The binder covers a patch near the C-terminus of the UPF0201 protein PAE1632 from Thermoprotei, where a loop rich in tyrosine and arginine runs beside helices bearing more arginines and some aspartates. The tyrosines offer rings to pack against and hydroxyls for hydrogen bonds, while the arginines offer positive charge.

The target sequence is: MRVEAIVEVRMTEDRGKVLKALENVFTPMRIEERQSDMGTILVATCEGHKCLEKLRSAIWRQGIQDAARSVISRGIVGEDTVVFSVNKQAAYVGVVSFVTEAGESPLGPITFTVKTNDVRQFIDWLAPRTYRGRVYYEAPPPD

The starting design, a 76-residue minibinder, is: NMSEEEEKEFEQIKIFGKALHEMGFDFDDVIENPEKQEEVIEKVLEKLIKEGKFDKKTAEELKELIKEILEENAKQ

In silico complex, binder last:
């Protein structure tokens, strides 16, 4: 499993705070910086399911597994890829809020691109279905 | 906040879910294919009875609870 997380540091933003927002929901192995017309782009990459353990823990703590599953499932691309985004300001305070419409994150979201051998197992591991607010099947970590 | 009965029911649901996946099914397959739902649930429960996890009365009660769960999830 390979994960890429992309986030902009707008010219009006503090790079340290944007990095904290990223690190609250992701465990990067490498971060590359690219320049854009609006500021800097942080391109963070990591391999393995442990990259997303912070994101998973936040989703489960907030009890939003069903909502996350719905959004993430709509982000499936081809047979091996999932793309989804979260609000950068919410991530800064340790809260996961999915971005599904343009304009919901005016300073740009954190966008995850996940490549995995089994998209269904990945989604089941990250955002399982619940009943009365409780998870009733815990998938093994994905590859 | 949950009663003892609710905790027991939830634990039974988790045992069912694990067995379902071990047999090569998953909840999405069953939700999306309601015409096969009864058959799949019965196959999983029969396996669990054979393994000594549930008696027949418990399995019948759990069957109705599983159907409720799948119906609720299908509405989401």
């Amino acid at each position: 499993m390979r994960v890429e997380a992309i986030v902009e540091v707008r010219m009006t933003e503090d790079r340290g705070k944007v990095l904290k927002a990223l690190e609250n929901v992701f465990t990067p192995m490498r971060i590359e910086e690219r320049q854009s017309d609006m500021g800097t782009i942080l391109v963070a990459t990591c391999e393995g399911h442990k990259c997303l353990e912070k994101l998973r823990s936040a989703i489960w703590r907030q009890g939003i597994q069903d909502a996350a599953r719905s959004v993430i499932s709509r982000g499936i691309v081809g047979e091996d890829t999932v793309v989804f985004s979260v609000n950068k300001q919410a991530a800064y305070v340790g809260v996961v809020s999915f971005v599904t419409e343009a304009g919901e994150s005016p300073l740009g979201p954190i966008t995850f691109t996940v490549k995995t051998n089994d998209v269904r197992q990945f989604i089941d591991w990250l955002a399982p279905r619940t009943y009365r607010g409780r998870v009733y099947y815990e998938a093994p970590p994905p590859d | 906040n949950m009663s003892e009965e609710e905790e027991k029911e939830f634990e039974q649901i988790k045992i069912f879910g694990k067995a379902l996946h071990e047999m090569g099914f998953d909840f999405d397959d069953v939700i999306e294919n309601p015409e096969k739902q009864e058959e799949v649930i019965e196959k999983v429960l029969e396996k669990l009875i054979k393994e000594g996890k549930f008696d027949k009365k418990t399995a019948e009660e759990l069957k109705e609870l599983i159907k409720e769960i799948l119906e609720e999830n299908a509405k989401q």

Every structure and outcome here is a model's prediction, plausible perhaps, but not measured.

At the start, the binder's first helix lays Phe10, Ile13, Lys14 and His21 along the target loop from Arg134 to Tyr137. Its second helix sets Phe27 against the tyrosines and points Asp28 and Asp29 at target arginines, and its fourth helix reaches the target's Arg129 to Arg132 stretch. Each design makes its swaps in the template, meaning the best binder so far, and is compared with it.

The first design makes the swap F27E, where the phenylalanine packs against the target's Tyr136 and Tyr137. It is predicted to strengthen binding greatly and becomes the template. Glu27 gives up Tyr137 but hydrogen bonds to Tyr136 and lies against the target's Arg129. A carboxylate probably suits this spot because it can accept a bond from a tyrosine hydroxyl in positively charged surroundings.

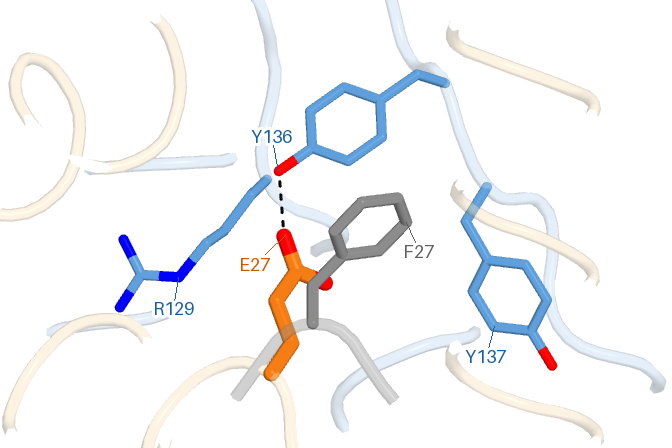
F27E beside the target's Arg129, Tyr136 and Tyr137, with the old side chain gray, the new one orange and target residues blue. Throughout, dashed lines are the polar contacts of just the one model drawn; some don't hold up in repeat predictions, and the text doesn't count them.

E27F puts the ring back in place of that glutamate, while N73K replaces a fourth-helix asparagine that touches the target's Arg129 and hydrogen bonds to Tyr136. The calculation strongly disfavors the pair and finds no reliable bound arrangement. The gain at position 27 is undone, and the lysine may also be repelled by Arg129.

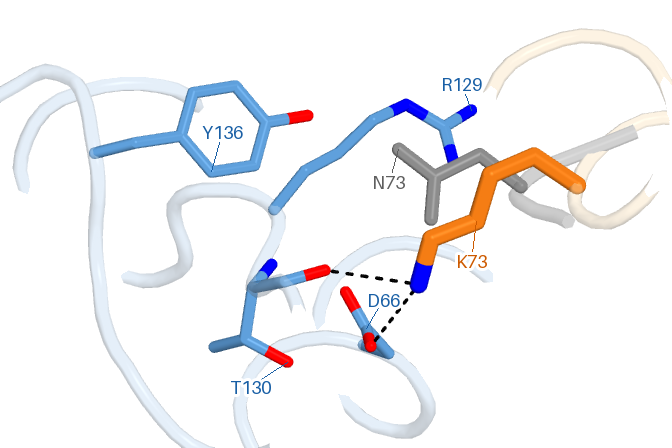
N73K with the target's Asp66, Arg129, Thr130 and Tyr136.

In the first helix, E7D shortens a glutamate that forms a salt bridge with the target's Arg134, and K18W replaces a lysine that only grazes Tyr137. Together they are predicted to be harmful. Asp7 keeps the bridge and Trp18 packs on the target's Tyr137 and Glu138, so the contacts do not explain the loss.

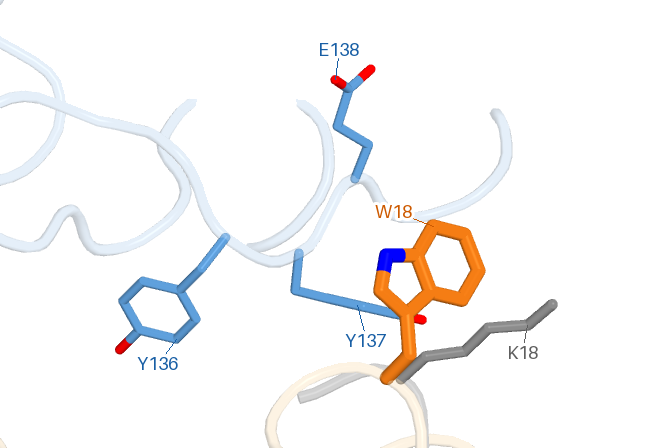
K18W near the target's Tyr136, Tyr137 and Glu138.

I13L alters an isoleucine resting on the target's Tyr131 and Tyr136, and D28N neutralizes an aspartate paired with Arg69 and Arg129. This design is computed to be very unfavorable, and its placement on the target is uncertain. Asparagine has aspartate's shape but cannot form salt bridges, a likely cost, though leucine's different branching could matter too.

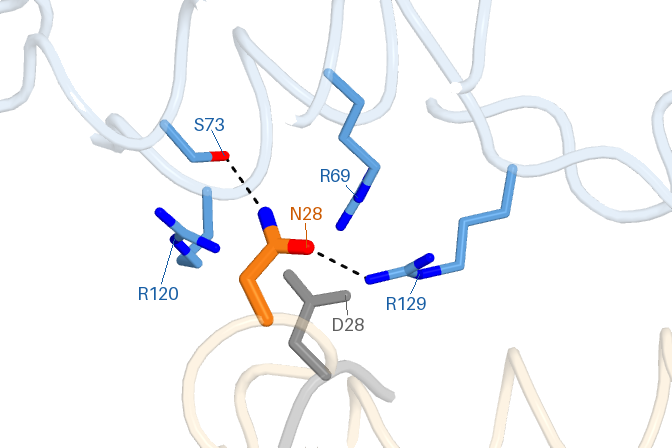
D28N among the target's Arg69, Ser73, Arg120 and Arg129.

F10K and H21E put charges at opposite ends of the first helix, where Phe10 covers the target's Arg134, Val135 and Tyr136 and His21 leans on Tyr137. Predicted binding weakens sharply, and no trustworthy complex emerges. Trading a ring for a positive charge beside Arg134 is a plausible cause, but its effect cannot be separated from that of Glu21.

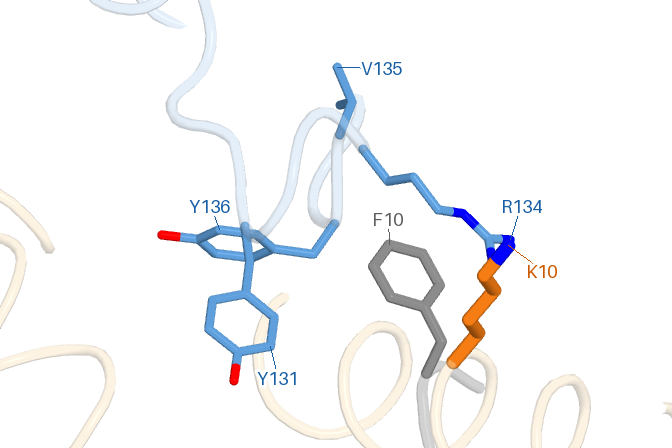
F10K, overlaid on the template's pose, with the target's Tyr131, Arg134, Val135 and Tyr136.

M2E replaces a methionine near the binder's N-terminus that lies on the target's Arg134, and H21L replaces the histidine against Tyr137. The combination is predicted to be very harmful. The model cannot dock it convincingly, which leaves no dependable contacts to show which swap is responsible.

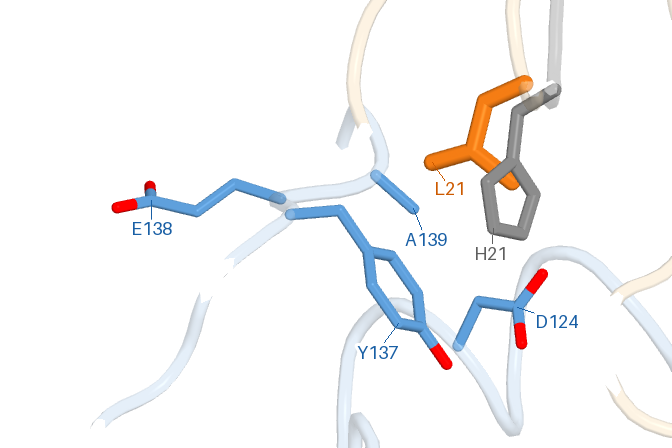
H21L with the target's Asp124, Tyr137, Glu138 and Ala139.

K14Q and N73Q place glutamines on either side of the target's Tyr136, which Lys14 packs against and Asn73 hydrogen bonds to. They are predicted to be harmless but bring no gain, so the template stays. Gln14 still packs on the ring, whereas Gln73 merely brushes the loop. Apparently neither the lysine's charge nor this hydrogen bond is essential, unless the two effects cancel.

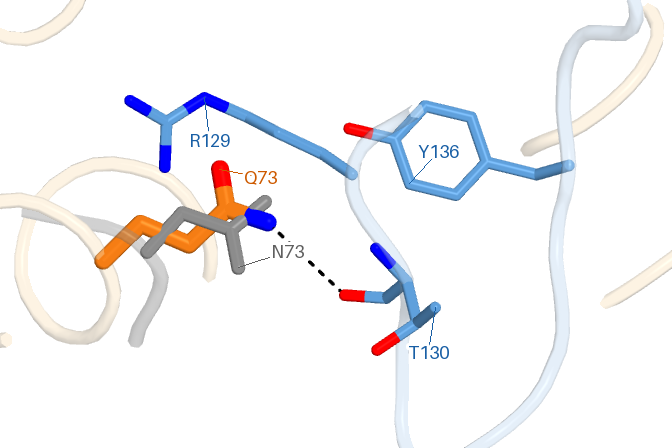
N73Q beside the target's Arg129, Thr130 and Tyr136.

H21V again changes the histidine on the target's Tyr137, and E68M changes a fourth-helix glutamate in only faint contact with Tyr131 and Arg132. The result is heavily disfavored by the calculation, with no settled binding mode. Valine may be too short to stand in for the histidine ring, and losing an acid near an arginine could add to the cost.

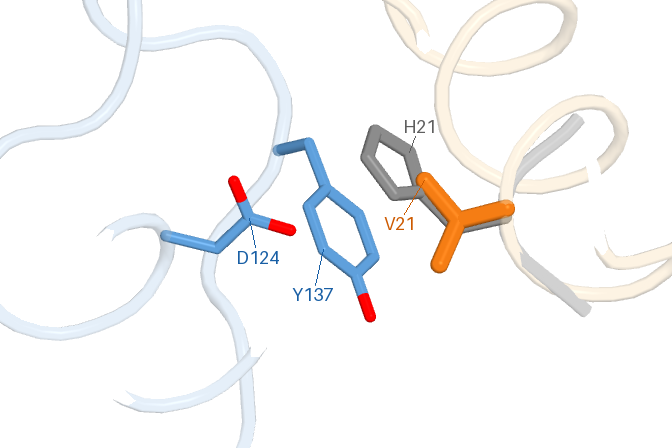
H21V with the target's Asp124 and Tyr137.

M2F and K14L bring hydrophobic side chains to positions that pack on the target's Arg134 and Tyr136, respectively. They are predicted to weaken binding. Each new residue keeps its predecessor's partner, so the contact pattern offers no clear reason.

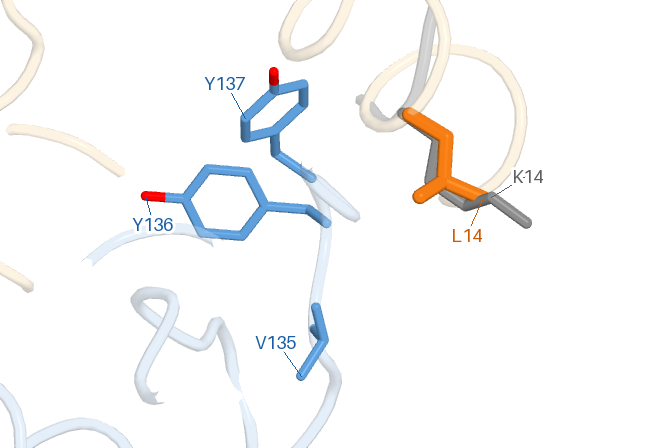
K14L against the target's Val135, Tyr136 and Tyr137.

E27T and D28F remove neighboring acids from the second helix, one bonded to the target's Tyr136 and the other bridging Arg69 and Arg129. The change is computed to be highly unfavorable. Thr27 instead hydrogen bonds to the target's Asp124 and touches Tyr137, while Phe28 packs on Arg69, Arg120 and Ile123. These new contacts seem a poor exchange for negative charge among so many arginines.

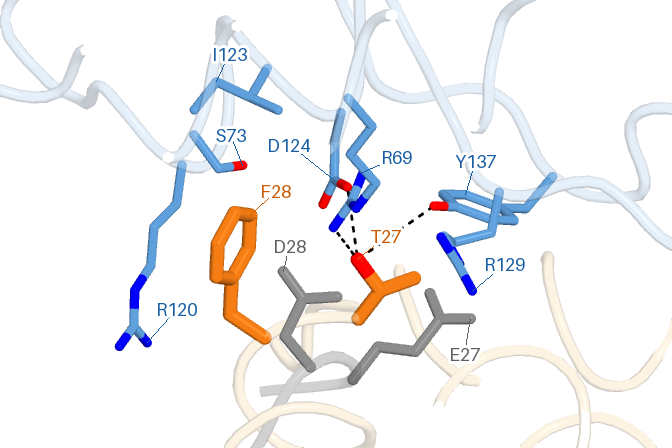
D28F and E27T amid the target's Arg69, Ser73, Arg120, Ile123, Asp124, Arg129 and Tyr137.

F10L, made alone, replaces the ring spanning the target's Arg134, Val135 and Tyr136. It is predicted to weaken binding substantially. Leu10 reaches only Arg134, and the binder's Glu7 loses its salt bridge to that arginine. In this template, the smaller side chain seems to leave the start of the first helix poorly supported.

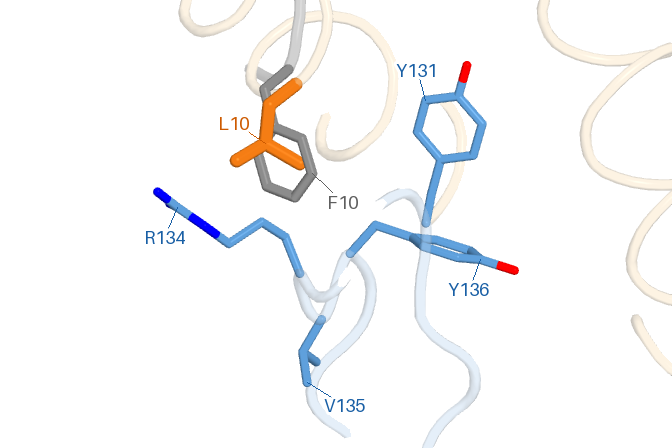
F10L with the target's Tyr131, Arg134, Val135 and Tyr136.

G17V adds a side chain to a first-helix glycine that scarcely reaches the target's Tyr136 and Tyr137, and N73H replaces the asparagine contacting Arg129 and Tyr136. The pair is predicted to be helpful, and both swaps enter the template. Val17 packs on both tyrosines, and His73 preserves the asparagine's packing and hydrogen bond. The binder's Glu6 and Asp29 also gain salt bridges to the target's Arg132 and Arg120. Filling the space above the glycine is an attractive explanation, though neither swap is tested alone.

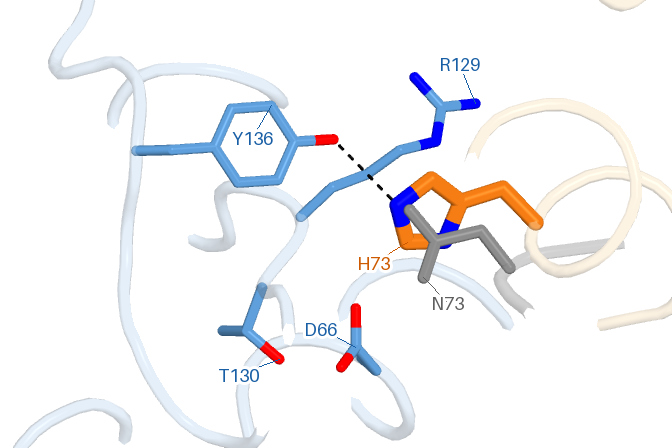
N73H near the target's Asp66, Arg129, Thr130 and Tyr136.

H21F replaces the histidine on the target's Tyr137, while E27Q takes the charge off the glutamate bonded to Tyr136. The calculation disfavors this design. Phe21 still packs on Tyr137, and Gln27 keeps the hydrogen bond but no longer packs on Tyr136. The bond alone may not be enough at position 27, or position 21 may prefer a polar ring.

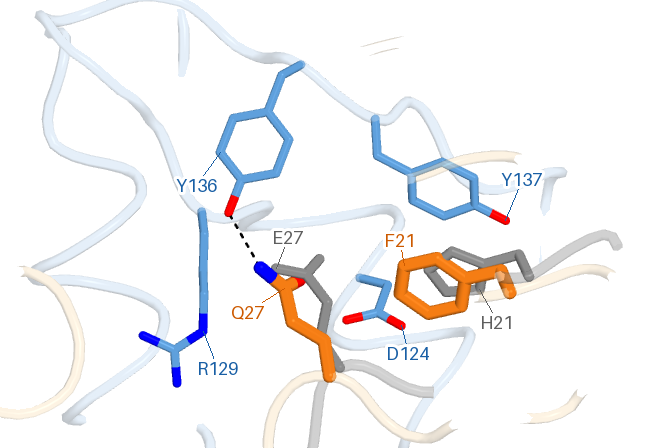
E27Q and H21F with the target's Asp124, Arg129, Tyr136 and Tyr137.

H21E and H73L exchange the histidine on the target's Tyr137 and the one contacting Arg129 and Tyr136. This is predicted to be harmful. Glu21 gains a salt bridge to the target's Arg120 but comes close to the like-charged Asp124. Leu73 packs on Tyr131 and Tyr136, without the hydrogen bond or the Arg129 contact. Either the repulsion or the lost interactions could outweigh the gains.

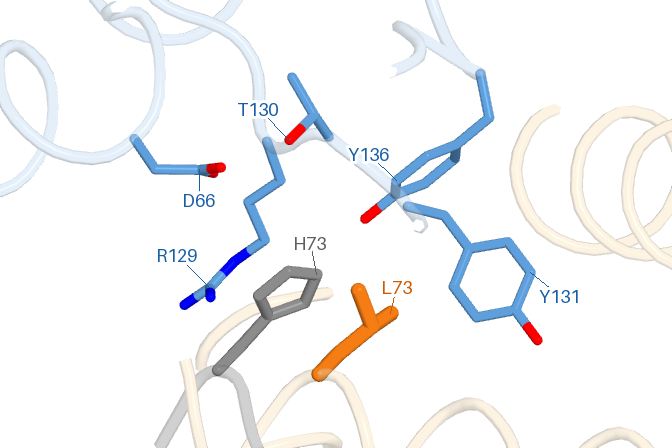
H73L with the target's Asp66, Arg129, Thr130, Tyr131 and Tyr136.

F10L returns, replacing the ring on the target's Arg134, Val135 and Tyr136, now alongside N33H at a binder loop position with no lasting target contact. The design is favored by the calculation and becomes the template. Leu10 again touches only Arg134, and His33 makes no stable contact. This time, however, the binder's Met2 packs on the target's Tyr131, Glu9 hydrogen bonds to it, and Glu6 packs on Arg132. Perhaps Val17 and His73 let the helix settle differently around the leucine, although an indirect effect of His33 is also possible. A swap's value can depend on the rest of the sequence.

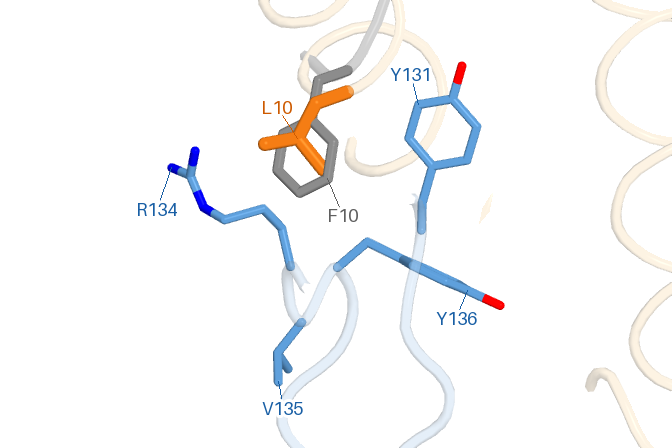
F10L beside the target's Tyr131, Arg134, Val135 and Tyr136.

E5K reverses the charge of a first-helix residue that has no persistent contact with the target. It is computed to be neutral, and the template is kept. Lys5 also stays clear of the target, which probably explains the tolerance.

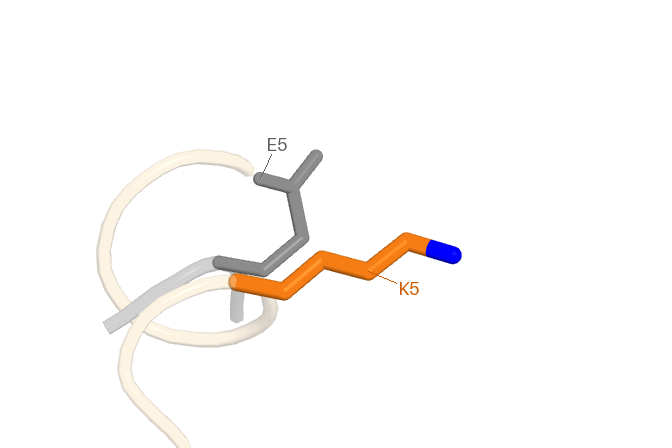
E5K, with no target residue near enough to draw.

L10M changes the leucine on the target's Arg134, and E27Y changes the glutamate contacting Arg129 and Tyr136. Binding is predicted to be much weaker. Met10 still packs on Arg134, and Tyr27 bonds to Tyr136 but loses Arg129. The binder's Met2 and Glu9 leave the target's Tyr131, and Lys14 approaches the positive Arg134. Both the missing acid and the rearranged first-helix contacts may contribute.

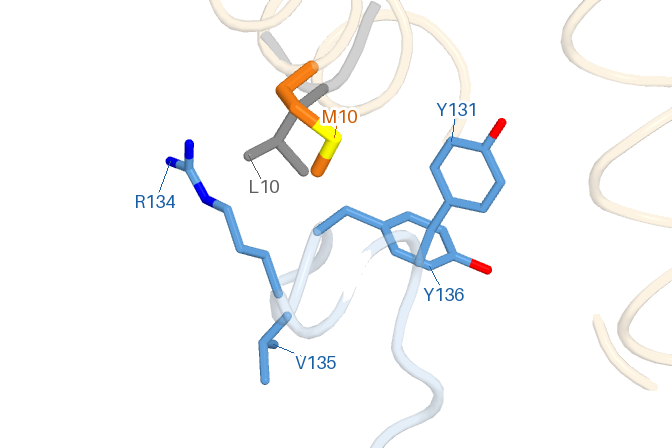
L10M with the target's Tyr131, Arg134, Val135 and Tyr136.

E4P puts proline near the start of the first helix, replacing a glutamate that does not engage the target. It is predicted to be harmless, without improving on the template, and is not kept. Pro4 also sits away from the interface, and the first turn of a helix often accommodates proline.

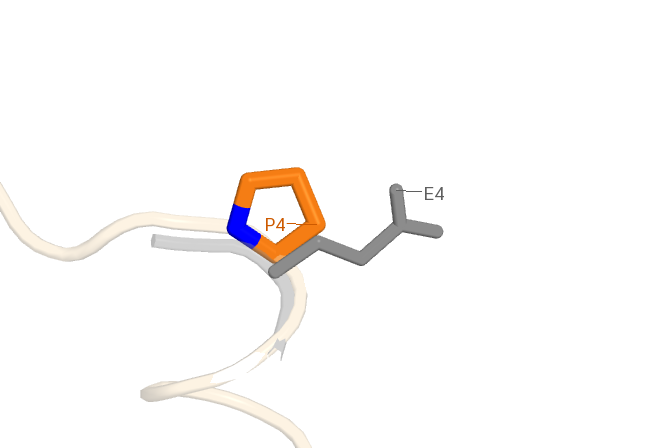
E4P, with no target residue within drawing range.

The best design overall carries F10L, G17V, F27E, N33H and N73H. It is predicted to bind far more strongly than the start, with a confidently modelled interface.

Its sequence is: NMSEEEEKELEQIKIFVKALHEMGFDEDDVIEHPEKQEEVIEKVLEKLIKEGKFDKKTAEELKELIKEILEEHAKQ

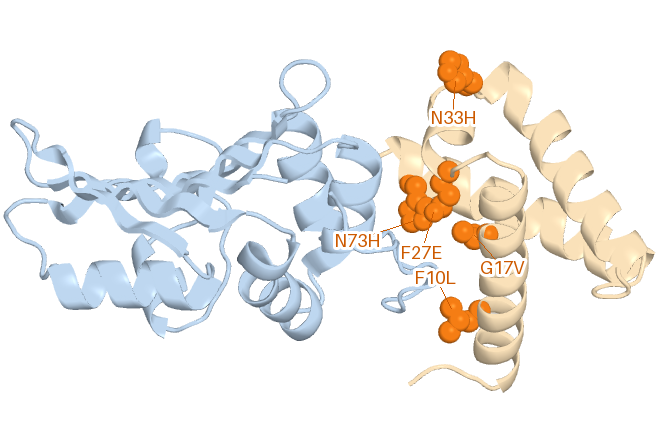
The final complex, with the target pale blue, the binder pale orange and side chains that differ from the start as orange spheres.

Against this target, the predictions favor acids facing the arginines and close packing on the tyrosines. The clearest preference is for glutamate at binder position 27, hydrogen bonded to the target's Tyr136 beside Arg129. Next to it, Asp28 bridges the target's Arg69, Arg120 and Arg129, while the binder's Glu6, Glu7 and Glu32 pair with Arg132, Arg134 and Arg120, respectively.

The target's Tyr131, Tyr136 and Tyr137 are covered by the binder's hydrophobic Ile13, Val17 and Ile69, together with the polar rings of His21 and His73. Position 10 appears to need a hydrophobic side chain on the target's Arg134, with the choice between phenylalanine and leucine depending on the other residues. Positions 4 and 5 tolerate the swaps tried.

The predictions argue against removing the charge at binder positions 27 or 28, replacing His21, or putting lysine at 10 or 73, though most of this evidence comes from paired swaps. They also suggest that an added hydrophobic contact does not by itself make a better design on this charged surface.